Changing a minibinder against a carrier domain protein

The target is a carrier domain-containing protein from Fastidiosipila sanguinis, and the sequence used here may be one domain of it.

Target sequence: MRMKNKTNKTDSDFSFADIIDIVKKSIAKVSHLKYDDISLEDNLTEKLELDSLSLIELVVDLESFFDLRIAEEDLDDVQTVEDACELIESKLRN

Its site is mostly helical. Along one stretch, the nonpolar Leu53, Ile56, Val59 and Val60 lie among Ser52 and the acidic Glu57, Asp61 and Glu63. Ile70 and Ala71 sit in a loop, followed by a helical segment bearing Glu72, Glu73, Leu75 and Asp76. All structures and binding outcomes described here come from computation, and none from experiment.

The starting binder, 93 residues long: SPEERPERLRRVIKREKQEIRRKIKRIFRIIEAAGRRLDRKAFRVLLEAVRALRLEPNEANLERIRQAKRDLEALLAELEAELREVEARQGAQ

This is the structural model for those sequences.
Amino acid sequence: MRMKNKTNKTDSDFSFADIIDIVKKSIAKVSHLKYDDISLEDNLTEKLELDSLSLIELVVDLESFFDLRIAEEDLDDVQTVEDACELIESKLRN
Amino acid sequence: SPEERPERLRRVIKREKQEIRRKIKRIFRIIEAAGRRLDRKAFRVLLEAVRALRLEPNEANLERIRQAKRDLEALLAELEAELREVEARQGAQ
Repeated sequence: MRMKNKTNKTDSDFSFADIIDIVKKSIAKVSHLKYDDISLEDNLTEKLELDSLSLIELVVDLESFFDLRIAEEDLDDVQTVEDACELIESKLRN
Repeated sequence: SPEERPERLRRVIKREKQEIRRKIKRIFRIIEAAGRRLDRKAFRVLLEAVRALRLEPNEANLERIRQAKRDLEALLAELEAELREVEARQGAQ
């Protein structure tokens, strides 16, 4: 039986492990990459080779899932998968 | 007629979103052709356009979708002018 993570949790109950899982799934969705080939330390544009459109689609996908807003300025210090996860965690706590 | 208004609204929004998708594709083709990087303004315009594609087709969202399309049109016009300038310089050499 497949778990429905979106329906089983409130927005405020996402653990960091939950955030990692969802961010990796979203990267896989907007790219040719497989979930299992995505590591926290991977650089989004260099190692994972996401182009600008894929990055934009990733941002919007994460905004929709987590019900939050990500401004362009928020991305200034986001280079790795882990940086993206930390940004999401920060937005959820505020 | 009042019965047709919600259906007409959905068709209008569908058409607007199709135009947004086509303009996004064209913008990225120009960026690739010109070797240009996205500046912050262009990134912001494209981000709002992709957000607009996800909006529910209702009256409250129509103006936001149309504004996103207008901003894309302005960006596209800027990029087309830049491409013509690049091509003119290359042809002069």

The binder meets the site mainly with its second helix, where Phe43, Leu46, Leu47 and Val50 cover nonpolar surface and Arg40, Arg44, Arg51 and Arg54 pair with the target's acids. Phe28, on the first helix, rests against the target's Ser52 and Leu53. Each step changes the binder and is compared with the incumbent, the best design so far.

Step 1 changes valine 50 to methionine and arginine 51 to glutamine. Predicted binding is much weaker. In the starting design, Val50 lies against the target's Ile56 and Val60, while Arg51 forms a salt bridge with Glu63 and a hydrogen bond to the backbone of Ile70. The variant cannot be placed reliably on the target, so its contacts are unknown. Methionine may be too long for the space, and glutamine has no charge for a salt bridge, but this step cannot separate the two effects. The starting design stays.

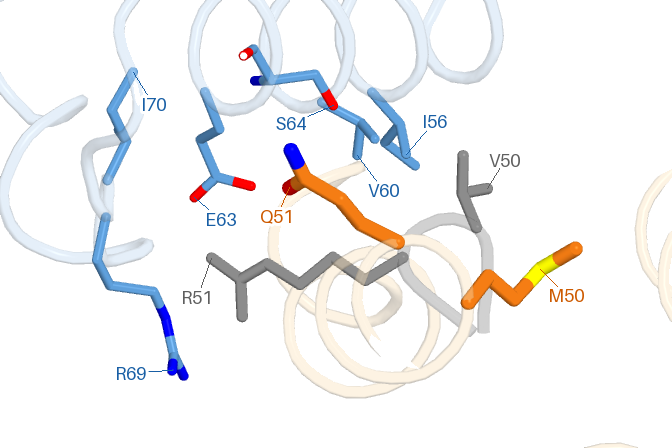
Valine 50 to methionine and arginine 51 to glutamine, laid onto the earlier pose near the target's Ile56, Val60, Glu63 and Ile70, with old side chains gray, new ones orange and target residues blue. Throughout, dashed lines are the polar contacts of just the one model drawn; a bond that most other predictions lack is treated as absent in the text.

Step 2 changes glutamate 16 to aspartate and leucine 47 to lysine, and predicted binding is stronger. Position 16, on the first helix, has no lasting contact with the target in either form. Leu47 touched the target's Val59, whereas Lys47 runs along Val60 and Glu63, forms a salt bridge with Glu63 and donates a hydrogen bond to the Ile70 backbone. Lysine plausibly suits this border because its carbon chain covers nonpolar surface while its charged tip reaches polar partners, though neither change is tested alone. The binder's Phe43 picks up Val59, and its Arg37 takes over from Arg40 in pairing with the target's Glu72 and Asp76. Both changes enter the incumbent.

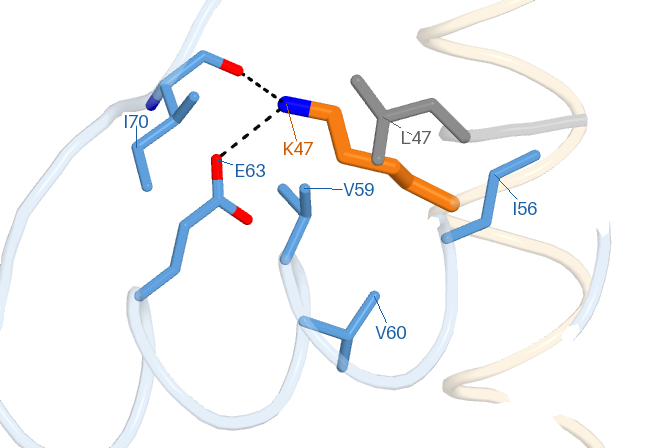
Leucine 47 to lysine, with the target's Val59, Val60, Glu63 and Ile70.

Step 3 changes phenylalanine 43 to isoleucine and leucine 46 to tyrosine. The result is far weaker predicted binding. In the incumbent, Phe43 spans the target's Ile56, Val59, Ala71, Glu72 and Leu75, and Leu46 only grazes Ile56. No dependable bound structure emerges for the variant. Shrinking a broadly engaged side chain while enlarging its neighbour one turn away could spoil how the helix sits. The pair is discarded.

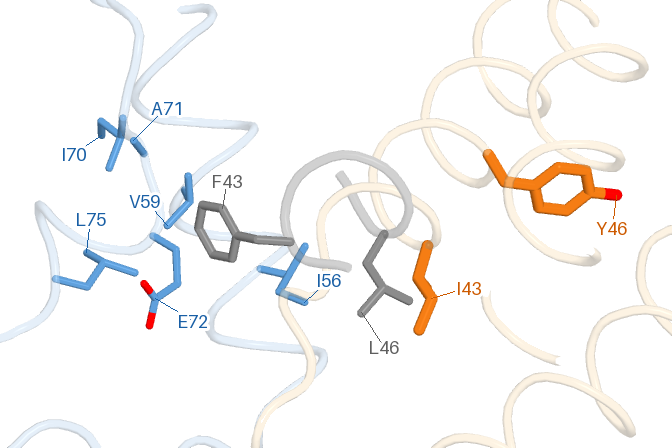
Phenylalanine 43 to isoleucine and leucine 46 to tyrosine, laid onto the earlier pose beside the target's Ile56, Val59, Ala71, Glu72 and Leu75.

Step 4 changes isoleucine 24 to lysine and leucine 46 to isoleucine, giving weaker predicted binding. Ile24, on the first helix, only brushed the target's Leu53. Lys24 rests against it and adds a salt bridge with Glu57, and Ile46 meets Ile56 more fully than leucine did. Elsewhere, however, the binder's Arg37 loses its bridges to Glu72 and Asp76, and Phe43 leaves Ala71. Those losses may outweigh the local gains, and neither change is kept.

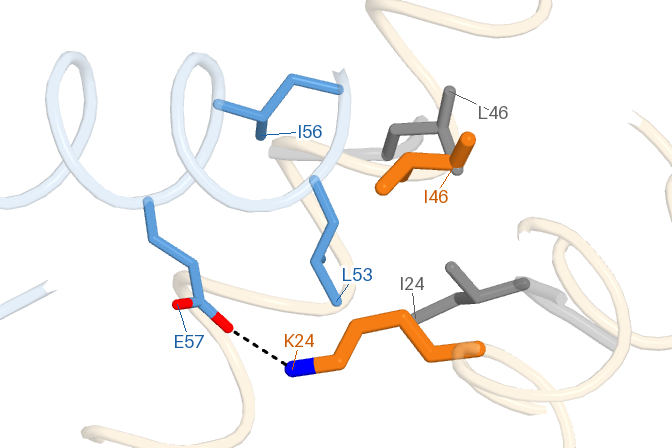
Isoleucine 24 to lysine and leucine 46 to isoleucine, with the target's Leu53, Ile56 and Glu57.

Step 5 changes phenylalanine 28 to tyrosine and leucine 38 to alanine. Predicted binding is about the same. Tyr28 keeps the target's Ser52 but gives up Leu53. In the loop before the second helix, Leu38 lightly touched the target's Ile56 and Glu72, and Ala38 only skims Glu72. New hydrogen bonds run from the binder's Glu32 to Ser52 and from its Arg54 to the Glu57 backbone. Small gains and losses may cancel, and the incumbent stands.

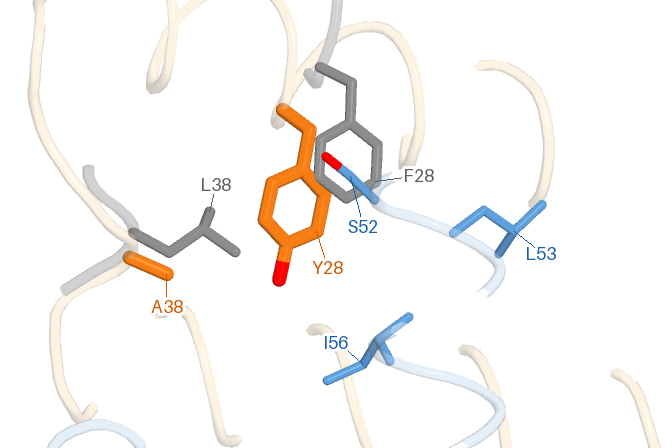
Phenylalanine 28 to tyrosine and leucine 38 to alanine, with the target's Ser52, Leu53 and Ile56.

Step 6 changes phenylalanine 43 to isoleucine alone, and predicted binding is much weaker. Ile43 reaches only the target's Glu72, losing Ile56, Val59, Ala71 and Leu75. The binder's Arg40 settles against Glu72 and Glu73, while Arg37 loses its bridge to Glu72. The broad, flat ring appears to fill a nonpolar patch that a shorter, branched side chain cannot span. Phe43 is retained.

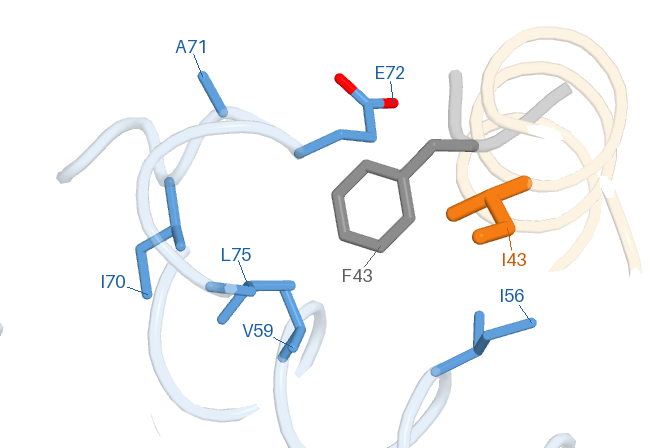
Phenylalanine 43 to isoleucine, with the target's Ile56, Val59, Ala71, Glu72 and Leu75.

Step 7 changes arginine 54 to lysine, which leaves predicted binding essentially unchanged. Both residues, late in the second helix, form a salt bridge with the target's Asp61. Lys54 also touches Val60, but comes near the like charge of the target's Lys29. Either positive side chain seems to serve here, and the incumbent keeps its arginine.

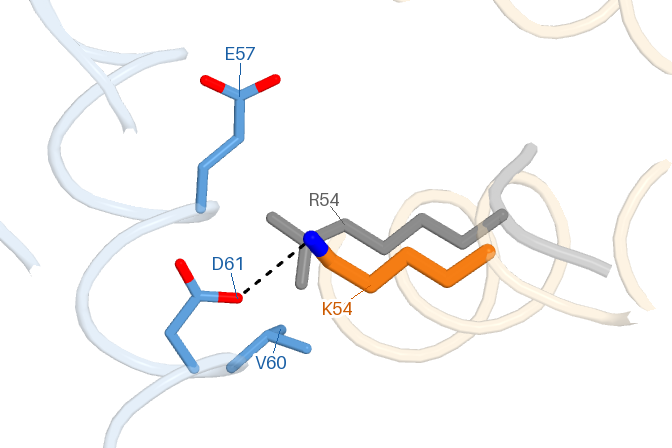
Arginine 54 to lysine, with the target's Glu57, Val60 and Asp61.

Step 8 changes leucine 46 to tyrosine alone. Predicted binding comes out far weaker. Where leucine barely reached the target's Ile56, tyrosine lies against Leu53 and Ile56 and hydrogen bonds to Glu57. Yet the binder's Phe43 loses Ala71, and Arg37 loses Glu72 and Asp76, which pair with Arg44 and Arg40 instead. The bulky ring may shift the helix from its preferred seat, so a residue can gain contacts while the whole design suffers. Each half of step 3 is therefore costly by itself, and leucine stays.

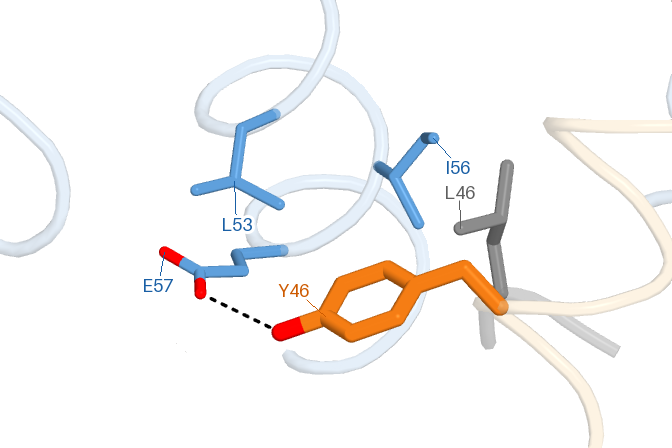
Leucine 46 to tyrosine, with the target's Leu53, Ile56 and Glu57.

Step 9 changes aspartate 39 to glutamate, and predicted binding is again much weaker. Neither residue holds a steady contact with the target, but nearby Arg37 on the binder loses its bridges to Glu72 and Asp76. Position 39 lies in the loop just before the second helix, where an aspartate often caps the helix start. The longer glutamate may do that poorly and disturb the loop, although the contacts do not establish this. The change is dropped.

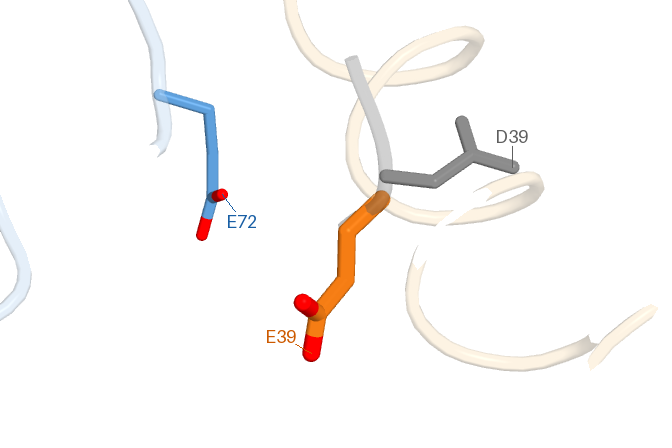
Aspartate 39 to glutamate, with the target's Glu72.

Step 10 changes aspartate 39 to glutamate together with leucine 46 to valine. Predicted binding is weaker than the incumbent's, though by less than in step 9. Glu39 now brushes the target's Glu72, Val46 sits against Ile56, and the binder's Lys47 also reaches Ile56. The Arg37 bridges survive, so valine may partly offset the glutamate. The contacts do not explain the remaining loss, and the incumbent holds.

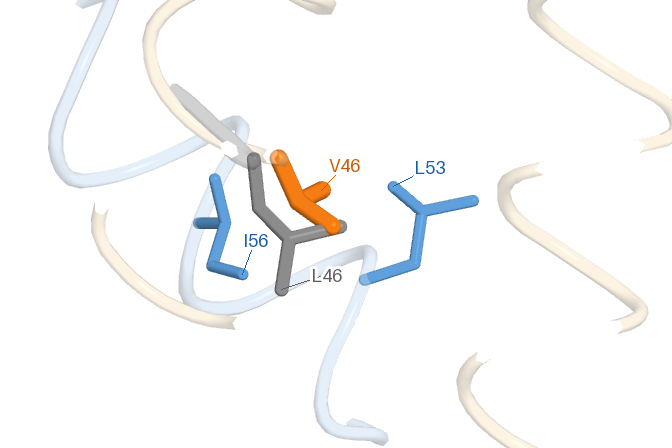
Leucine 46 to valine, with the target's Leu53 and Ile56.

Step 11 changes phenylalanine 43 to histidine and leucine 46 to phenylalanine. Far weaker binding is predicted. The variant has no trustworthy position on the target from which to read contacts. Histidine is smaller and more polar than the ring that covered the target's Ile56, Val59 and Leu75, and phenylalanine at 46 brings bulk much like tyrosine's. Either could be responsible, and neither is carried forward.

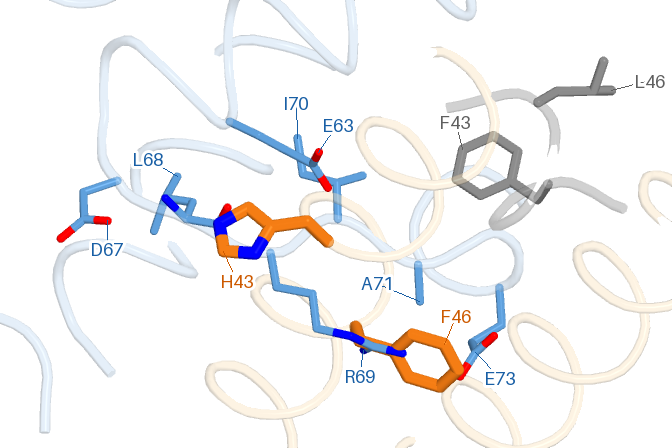
Phenylalanine 43 to histidine and leucine 46 to phenylalanine, laid onto the earlier pose, with target residues including Glu63, Arg69, Ile70 and Ala71.

Step 12 changes arginine 51 to glutamine alone, and predicted binding is weaker. Gln51 still touches the target's Val60, but the salt bridge with Glu63 is gone. Positive charge seems useful here even with the binder's Lys47 serving the same acid. The loss is milder than in step 1, which hints that methionine 50 added to the harm there, although that step began from a different incumbent. Arg51 remains.

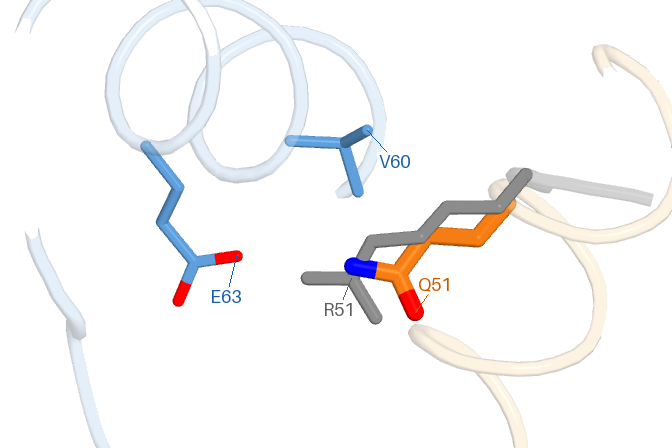
Arginine 51 to glutamine, with the target's Val60 and Glu63.

Step 13 changes lysine 47 to arginine. Predicted binding turns much weaker. Arginine preserves the contacts with the target's Val60, Glu63 and Ile70 backbone, but brings its charge close to the target's Arg69. The binder's Arg37 also loses Glu72 and Asp76, and Phe43 loses Ala71. Repulsion and a larger tip may unsettle the fit, so an exchange tolerated at position 54 does not transfer to 47. The lysine is kept.

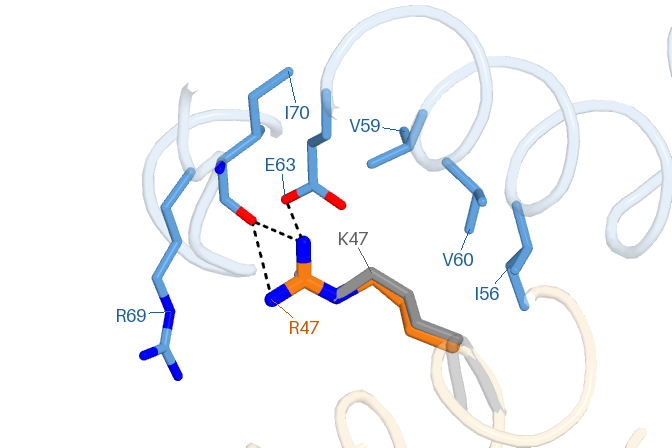
Lysine 47 to arginine, with the target's Val60, Glu63, Arg69 and Ile70.

Step 14 changes phenylalanine 28 to leucine. Predicted binding is stronger. Leu28 holds the same partners, the target's Ser52 and Leu53, and the binder's Glu32 gains a hydrogen bond to Ser52. That bond also appeared in step 5 without a net benefit, so it may not be the whole explanation. A compact nonpolar side chain perhaps fits this edge better than a ring while still covering Leu53. This variant becomes the incumbent.

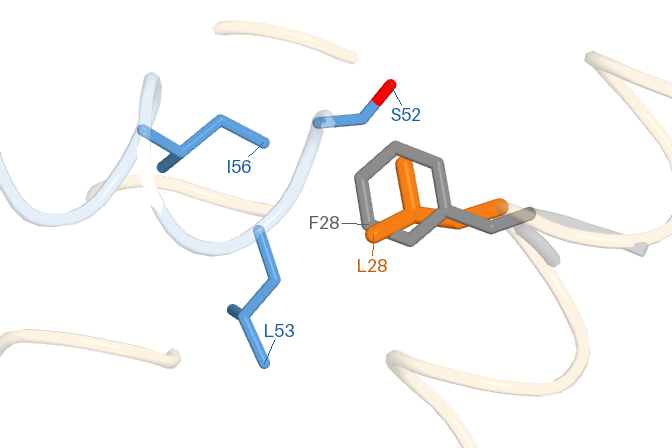
Phenylalanine 28 to leucine, with the target's Ser52, Leu53 and Ile56.

Step 15 changes leucine 28 to asparagine and lysine 47 to valine, and weaker binding is predicted. Asn28 touches the target's Leu53 and hydrogen bonds to its backbone and to Asp51, while the binder's Ile24 and Glu32 add contacts nearby. Val47 reaches only Ile56, giving up Val60, the Glu63 salt bridge and the bond to Ile70. Losing the lysine's reach and charge is a plausible cause, but the asparagine may contribute too. Both changes are set aside.

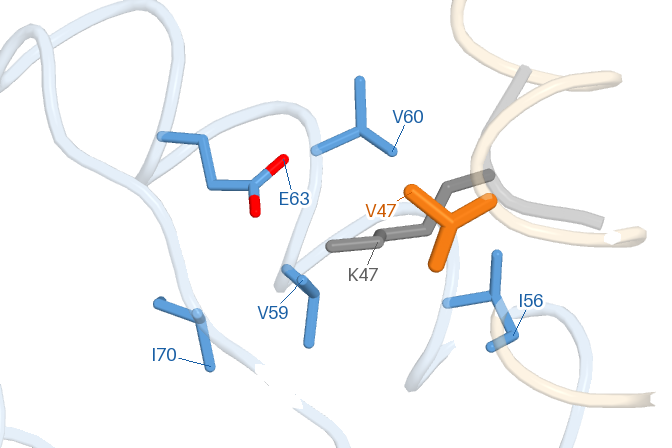
Lysine 47 to valine, with the target's Ile56, Val60, Glu63 and Ile70.

Step 16 changes leucine 38 to proline and arginine 70 to alanine, giving stronger predicted binding. Pro38 keeps a glancing contact with the target's Glu72 and drops the one with Ile56. The binder's position 70, on its third helix, has no persistent target contact before or after. The contacts do not account for the gain. Proline might stiffen the loop bearing Arg37, and alanine suits a helix, but neither is isolated. Both join the incumbent.

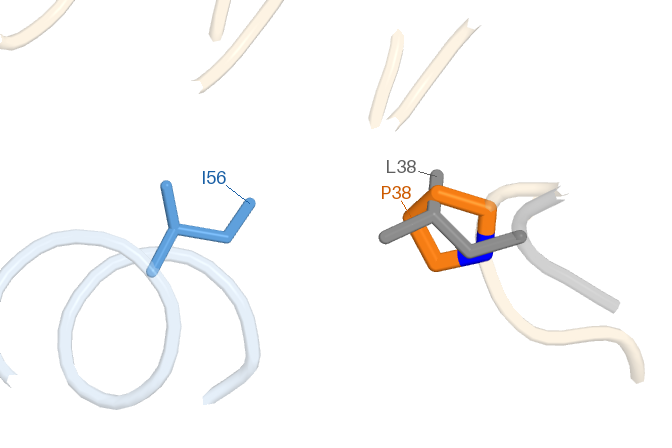
Leucine 38 to proline, with the target's Ile56.

This incumbent is the best design overall. It carries Asp16, Leu28, Pro38, Lys47 and Ala70, its modelled interface is confident, and its predicted binding is far stronger than the starting design's.

Final sequence: SPEERPERLRRVIKRDKQEIRRKIKRILRIIEAAGRRPDRKAFRVLKEAVRALRLEPNEANLERIRQAKADLEALLAELEAELREVEARQGAQ

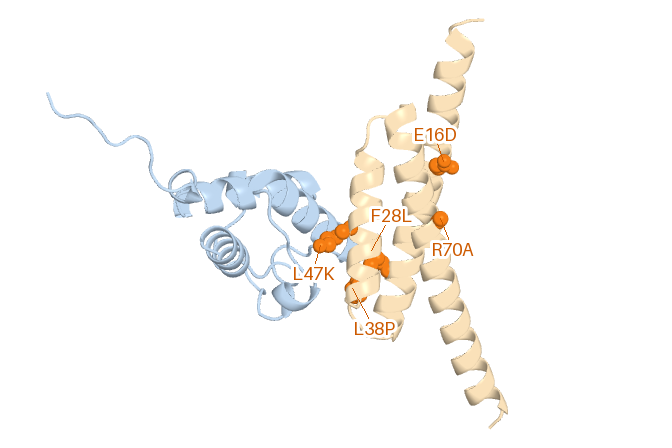
The final complex, with the target pale blue, the binder pale orange and side chains that differ from the start as orange spheres.

The predictions favor a binder that covers this target's nonpolar centre and lines the acidic rim with positive charge. They favor phenylalanine at binder position 43, which in the final design meets the target's Val59, Ala71, Glu72 and Leu75. Modest aliphatic side chains accompany it: Leu46 on the target's Ile56, Val50 on Glu57 and Val60, and Leu28 on Ser52, Leu53 and Ile56, with the binder's Glu32 hydrogen bonding to Ser52.

At the rim, they favor lysine specifically at 47, reaching the target's Glu63 and Ile70 backbone, arginine at 51 for Glu63, and either arginine or lysine at 54 for Asp61. The binder's Arg40 pairs with Glu73, and its Arg37 with Glu72 and Asp76, bridges that vanish in several variants predicted to bind more weakly. Aspartate is preferred at 39, even without a steady target contact.

The predictions argue against a smaller side chain at 43, an aromatic ring at 46, arginine at 47, loss of charge at 51 and glutamate at 39, and against gaining contacts at one position at the expense of the fit elsewhere.